The starting design is a 94-residue helical minibinder against the urease accessory protein UreE from Alphaproteobacteria.

Starting design: NSNIMSGGEARRLHRRLLRENKENIRRLFREHGLSEEQIEEAVELLEEFLRKVFERTNDRKEVIAAMVMFMMGLFLYARGAMERDDFLEEFLGR

Target: MILIETVIGDMREPELAAQLHRLEHADAVDTVTLGSADLARRRLRVTSERGADVAIALPRDVVLFNGAVLQLDDSHALIVRAAPTDWLRIIPHGAAAALELGYHAGNLHWRVRFAGSELLVAMDGPRAAYRARIARLVDDGLVTIAETASA

Backbone model:
């Protein structure tokens, strides 16, 4: 059982990235894969991808996130990866529509990715609620919500 | 391939995209209560973005796709939903 009471940092920080690159080459990096609900928690118990029993118990001011480094030493690392999220795929039709879509996504504090001409919105609630927020854009033909099981 | 532009075609598209999207930024930023300072910055970023895109490619589809993504990112940045350093790196190579 591994007890995690803090987050060491973000794997994208230069010093951590260098250490992790070396450990990845040595096949010494383990991962806990967490969905959006689990990322919001400060206390949970999970099995890592390599089978380690991981107990997470974080203080109130510490949050989990994609790329969080939980353990790091000369021979081992444990990192967080966000599970594939239910993504709402939104296709804006033209630059003006894209600007307005970005306004709504920013104003609503949506977590987003850019993929080709699509905005991918991470859903942590019902799809219908997300669609309702941009219904005018859809109804006016400014955006299309793509229907897909896979990204 | 009909998407590859001549130098003249590229210059005309560049001017058109700049004009049209300066107008889009001003209209939409004002409609949503963003400041004139934010508008001025957004216009400057658009100018730099388009210059860099047209230095990189003369493929019409690539230019249009990049522009759509830039415009979405611009509002996320302007509303504080995307960090400045992340925006600059993603869209301007800075």
């Amino acid at each position: 059982m591994i007890l995690i009471e803090t987050v060491i940092g973000d794997m994208r920080e230069p010093e951590l990235a260098a250490q992790l690159h070396r450990l990845e080459h040595a096949d010494a990096v383990d991962t806990v894969t967490l969905g959006s609900a689990d990322l919001a928690r400060r206390r949970l118990r999970v099995t890592s991808e390599r089978g380690a029993d991981v107990a997470i118990a974080l203080p109130r001011d510490v949050v989990l996130f994609n790329g969080a480094v939980l353990q790091l030493d000369d021979s081992h690392a444990l990192i967080v990866r966000a599970a594939p999220t239910d993504w709402l795929r939104i296709i804006p039709h033209g630059a003006a529509a894209a600007l307005e879509l970005g306004y709504h996504a920013g104003n609503l504090h949506w977590r987003v990715r850019f993929a080709g001409s699509e905005l991918l919105v991470a859903m942590d609630g019902p799809r219908a609620a997300y669609r309702a927020r941009i219904a005018r854009l859809v109804d006016d033909g400014l955006v299309t919500i793509a229907e897909t099981a896979s990204a | 391939n009909s998407n590859i532009m001549s130098g003249g075609e590229a210059r005309r598209l560049h001017r058109r995209l700049l004009r049209e999207n300066k107008e889009n930024i001003r209209r939409l930023f004002r409609e949503h209560g963003l400041s004139e300072e934010q508008i001025e910055e957004a216009v400057e970023l658009l100018e730099e973005f388009l210059r860099k895109v047209f230095e990189r490619t003369n493929d019409r589809k690539e230019v249009i796709a990049a522009m759509v993504m830039f415009m979405m990112g611009l509002f996320l940045y302007a509303r504080g939903a995307m960090e400045r350093d992340d925006f600059l790196e993603e869209f301007l190579g800075r």

Binder helix 3 supplies most of the interface. Its M71, F75 and R79 lie along the target helix spanning A95 to N107, while M69, M72 and L76 reach the neighboring strand at target F114. From binder helix 1, N24, L28 and H32 meet target A96, L99 and Y103, respectively. All structures and changes in binding here come from computation, not from measurement.

## Mutant 1: N24Y + L28W

N24Y + L28W is predicted to bind worse than the starting design, which serves as the first reference. Binder N24 and L28 normally rest against target A96 and L99. The mutant cannot be placed reliably. Two large rings may crowd helix 1 against the target, though neither substitution can be blamed alone.

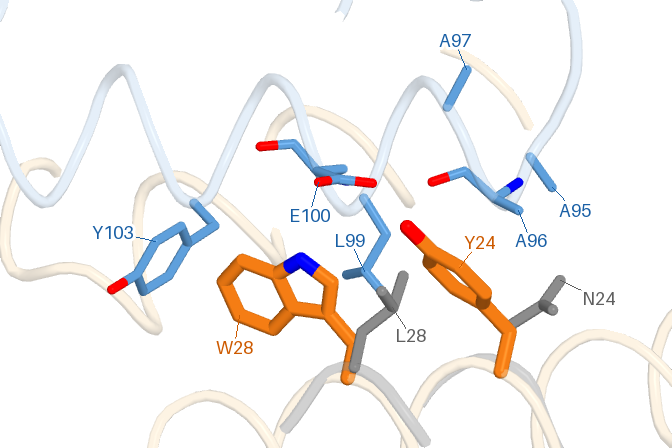
N24Y and L28W overlaid on the reference pose, with old side chains gray, new ones orange and target residues, including A96 and L99, blue. In every panel, a dashed line is a polar contact in that particular model; the discussion ignores those that don't recur across predictions.

## Mutant 2: L28I + V68I

With L28I + V68I, the design is predicted to bind far better and becomes the reference. Binder I28 keeps leucine's contact with target L99 and adds A96 and E100. On helix 3, I68 settles against target S117, which valine only grazed. Binder H32 also moves its hydrogen bond from target Y103 to E100. Closer hydrophobic packing probably helps, but each substitution's share is unknown.

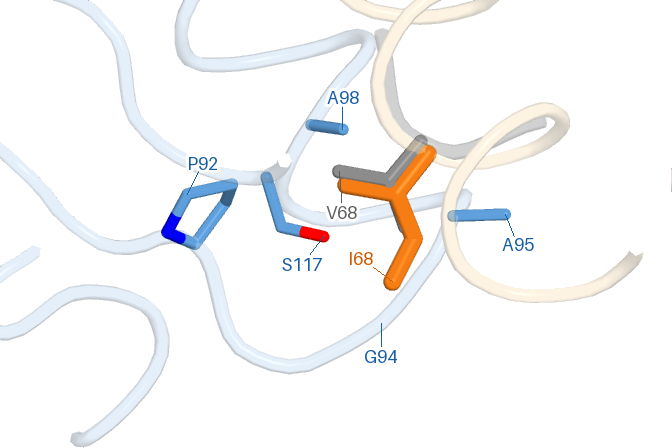
V68I beside target P92, A98 and S117.

## Mutant 3: H32R + L76N

H32R + L76N is predicted to bind far worse. In the reference, binder H32 hydrogen-bonds to target E100 and leans on Y103, while binder L76 covers target G102, A105 and F114. No dependable pose emerges for the mutant. Burying a polar amide on that nonpolar patch could be costly, as could losing the histidine's fit.

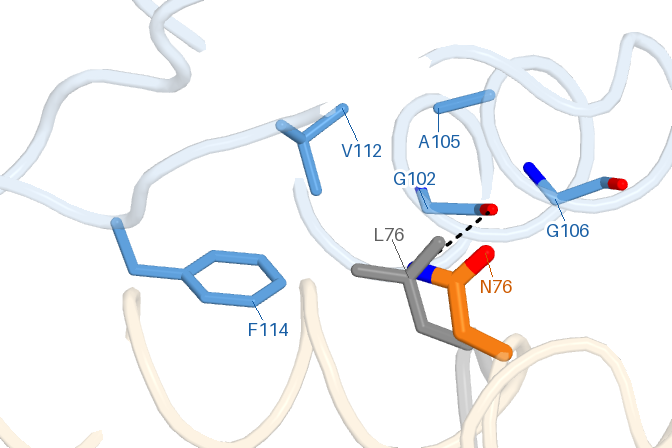
L76N among target G102, A105 and F114.

## Mutant 4: I25V + A65F

Predicted binding is much worse for I25V + A65F. Binder position 25 skims target L99 with either side chain, and F65 presses on target S117, which alanine hardly reached. Binder M71 loses target A98, but these small changes do not explain so large a drop.

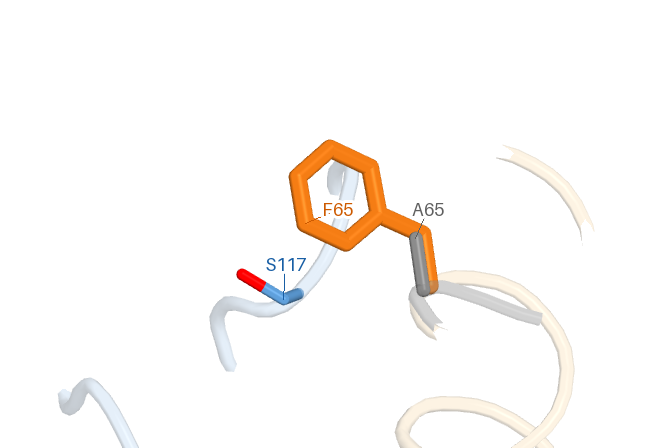
A65F next to target S117.

## Mutant 5: I25E

On its own, I25E is predicted to bind far worse. Binder I25 has only a glancing contact with target L99, yet the mutant has no reliable placement. The isoleucine may support the binder's own helical packing, a role that a charged glutamate would fill poorly.

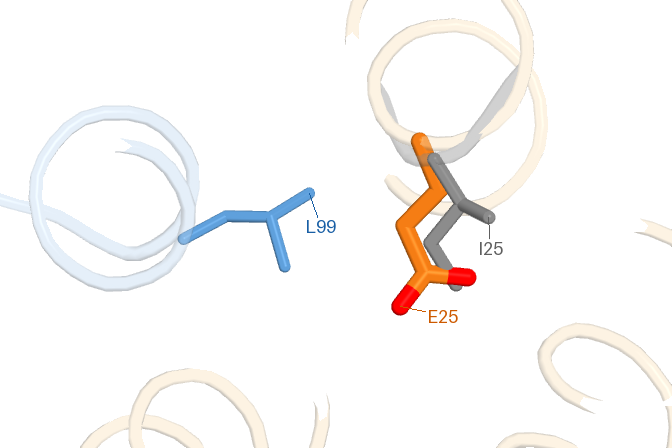
I25E overlaid on the reference pose near target L99.

## Mutant 6: M71R

M71R makes predicted binding much worse. Binder M71 spans target A95, A98 and L99, whereas arginine keeps only L99. The binder shifts, gaining some helix 3 contacts while its N24 and I28 lose target A96. This nonpolar patch probably has no good place for a charged group.

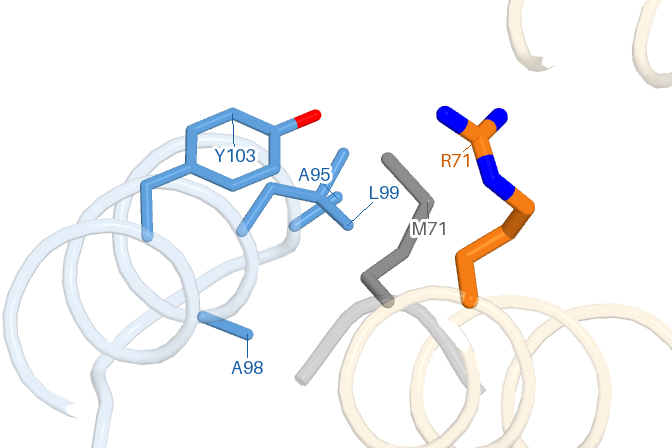
M71R facing target A95, A98 and L99.

## Mutant 7: F75Y

The F75Y mutant is predicted to bind worse than the reference. Both rings lie against target L99, G102 and Y103, so the contacts give no clear cause. Tyrosine's hydroxyl may be crowded, or shielded from water without a hydrogen-bond partner.

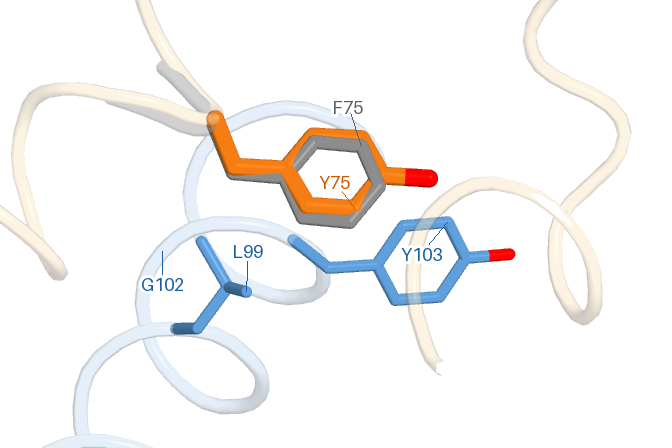
F75Y against target L99, G102 and Y103.

## Mutant 8: H32R + I68A

Together, H32R + I68A give far worse predicted binding. The reference uses binder H32 against target E100 and Y103, and binder I68 against target S117. The mutant's pose is too uncertain to compare. Alanine may leave a gap, and H32R is suspect because it also appears in mutant 3, but neither is tested alone.

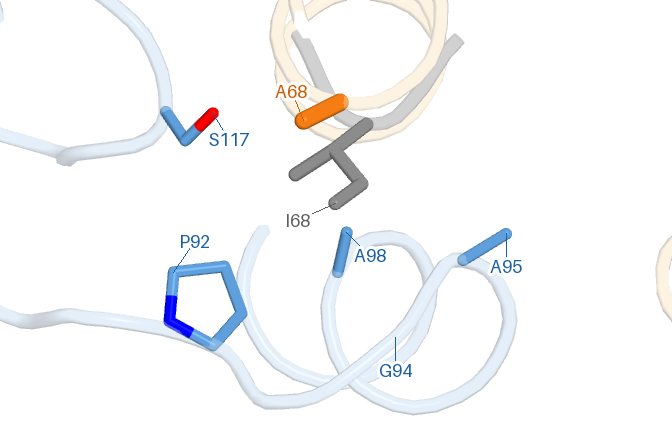
I68A overlaid on the reference pose near target P92, G94 and S117.

## Mutant 9: R27T

R27T is predicted to bind much worse. Binder R27 only brushes target A96, threonine makes no lasting contact, and binder M71 loses target A98. The contacts explain little of the drop. One possibility is that the β-branched threonine, a poorer helix former than arginine, unsettles helix 1 in this design.

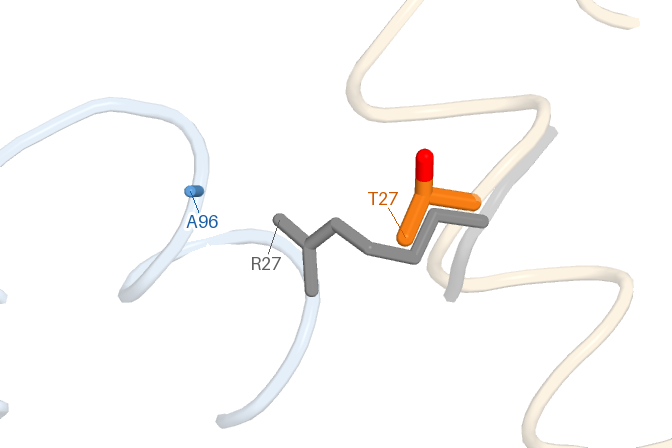
R27T near target A96.

## Mutant 10: M71W

For M71W, the prediction is far worse binding. The flexible methionine fits across target A95, A98 and L99, while the tryptophan mutant finds no trustworthy pose. Its rigid indole is probably too bulky. Taken with M71R, this suggests that the site needs a side chain both slim and nonpolar.

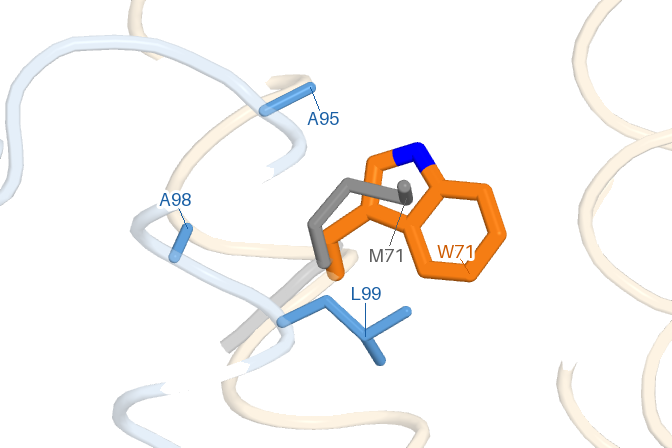
M71W beside target A95, A98 and L99.

## Mutant 11: R79V

R79V is predicted to bind better and joins L28I + V68I in the reference. In the outgoing reference, binder R79 makes only faint contact with target Y103 and N107. Valine sits against target Y103 and G106, and binder A81 regains a contact with G106. Because glycine has no side chain, a short nonpolar group can plausibly bring this end of helix 3 closer.

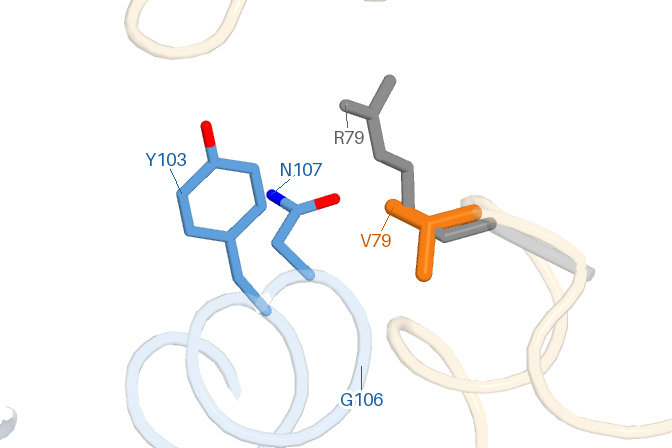
R79V with target Y103, G106 and N107.

## Mutant 12: H32F + A65R

Against the updated reference, H32F + A65R is predicted to bind worse. Binder F32 still touches target E100 and Y103 but cannot form histidine's hydrogen bond to E100. Binder R65 reaches target G116, which alanine only skimmed. The missing hydrogen bond is a plausible cause, although the arginine could also contribute.

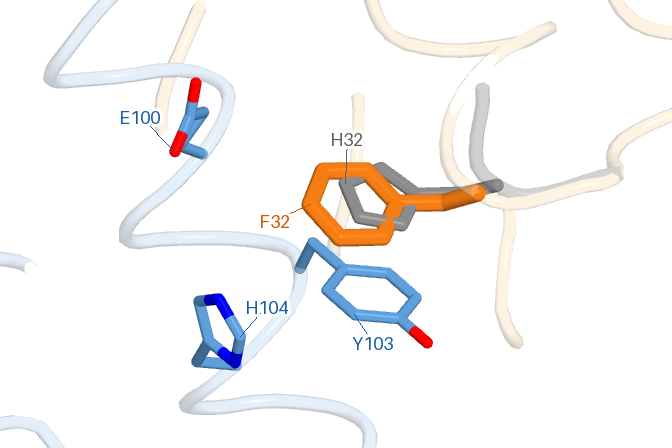
H32F beside target E100, Y103 and H104.

## Mutant 13: F75M

Predicted binding is better with F75M, which is carried into the reference. Methionine meets the same target residues as the ring did: L99, G102 and Y103. Binder F29 and L74 lose target L99, and binder M71 loses target A98, so the gain is not evident from the contacts. A flexible chain may follow the shallow surface over G102 with less strain.

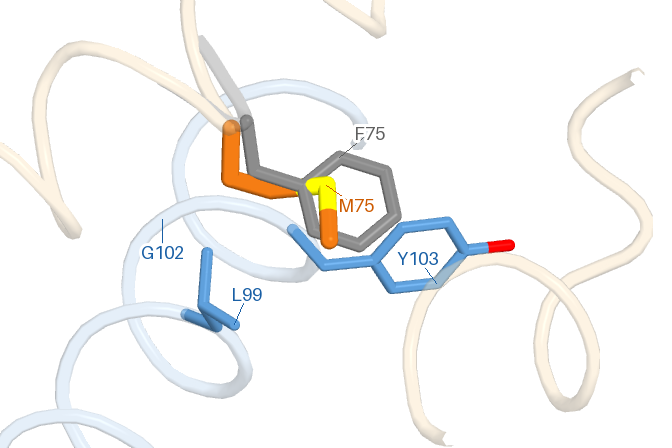
F75M against target L99, G102 and Y103.

## Mutant 14: I28T

I28T leaves predicted binding about the same, and the reference keeps isoleucine. Binder T28 holds target L99 but gives up A96. That contact therefore looks dispensable here, perhaps because threonine retains a similar β-branched shape against L99.

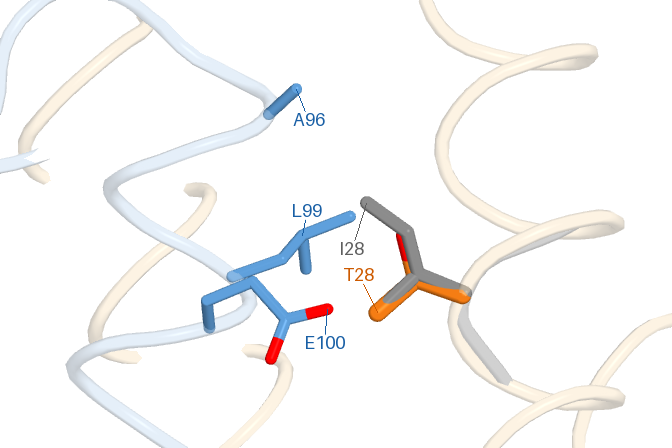
I28T near target A96, L99 and E100.

## Mutant 15: M69R + V79T

M69R + V79T is predicted to bind about as well as the reference and is not kept. Binder R69 stays on target F114 and G116 but loses A115, while binder T79 stays on target Y103 but loses G106. Arginine's aliphatic stem may stand in for methionine, and threonine resembles valine in size and shape.

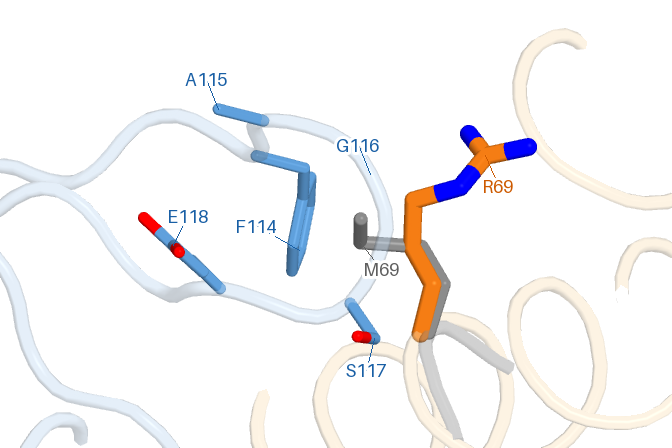
M69R along target F114, A115 and G116.

## Mutant 16: N24T + E31R

Little changes in predicted binding with N24T + E31R, so the reference stands. Binder T24 touches target A96 as asparagine did. Binder R31 replaces a like-charge approach to target E100 with a salt bridge, while binder I28 loses target A96. A salt bridge exposed to water often adds little, or the two substitutions may offset each other.

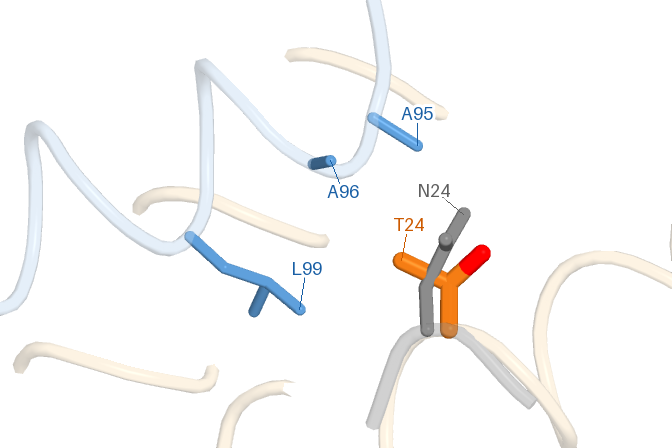
N24T beside target A95, A96 and L99.

## Mutant 17: R27V + F29M

R27V + F29M is predicted to bind much like the reference and is not carried forward. Binder R27 and F29 graze target A96 and L99, respectively, and neither replacement keeps a steady contact. Valine is also β-branched, so branching alone cannot readily explain the R27T result. The difference could lie in polarity, in F29M or in the changed reference.

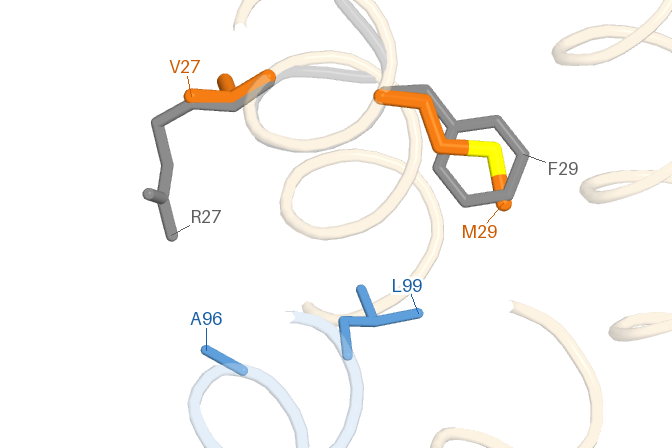
R27V and F29M near target A96 and L99.

## Mutant 18: M72F

With M72F, predicted binding is essentially unchanged, and methionine stays. The ring keeps target A98, F114 and L119, and trades P92 and E118 for L101, G102, A105 and V112. Nearby, binder I68 and M69 pick up target P92, while binder I68 loses target S117 and binder L76 loses target F114. The pocket seems to accept the ring by redistributing its packing, with no net benefit.

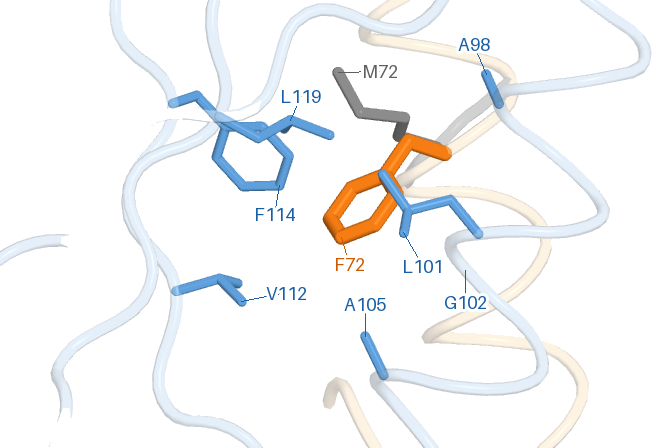
M72F among target A98, L101, V112, F114 and L119.

## The final design

The best design overall is mutant 13, which carries L28I + V68I + F75M + R79V. It is predicted to bind far better than the start, and its interface is modelled with confidence.

Final sequence: NSNIMSGGEARRLHRRLLRENKENIRRIFREHGLSEEQIEEAVELLEEFLRKVFERTNDRKEVIAAMIMFMMGLMLYAVGAMERDDFLEEFLGR

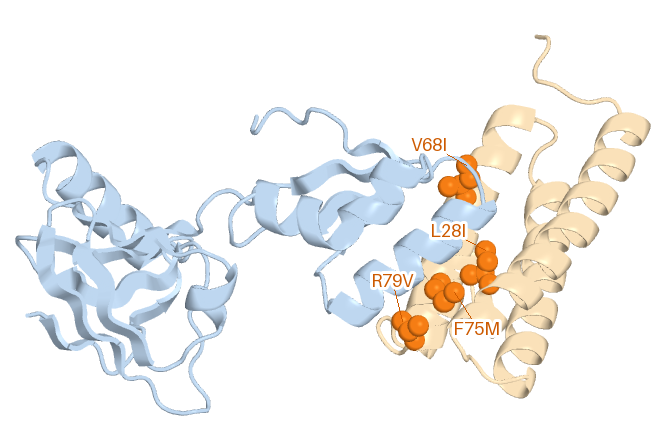
The final complex, with the target pale blue, the binder pale orange and the side chains that differ from the start as orange spheres.

## What this target wants

The predictions favor a mostly nonpolar binder face covering the target helix from A95 to G106 and the strand around F114. On binder helix 3, they favor methionine at 71 against target A95 and L99, and methionine over an aromatic ring at 75, above target G102. Binder position 72 takes methionine or phenylalanine between the target's helix and strands, and 79 suits a short side chain such as valine. Binder I68 and L76 belong to the favored set, although their evidence comes only from paired substitutions.

On binder helix 1, the favored pattern is a compact, branched residue at 28 against target L99, with histidine at 32 to hydrogen-bond to target E100. Binder I25 is worth keeping despite its slight contact, and position 27 calls for caution. Binder positions 24, 31 and 69 tolerate the particular changes in mutants 15 and 16, where a new salt bridge brings no evident gain.

The predictions disfavor arginine or tryptophan at binder position 71, tyrosine at 75, glutamate at 25 and threonine at 27. With less certainty about which substitution is responsible, they also argue against large aromatics at 24 and 28, bulky residues at 65, alanine at 68, asparagine at 76 and replacing H32.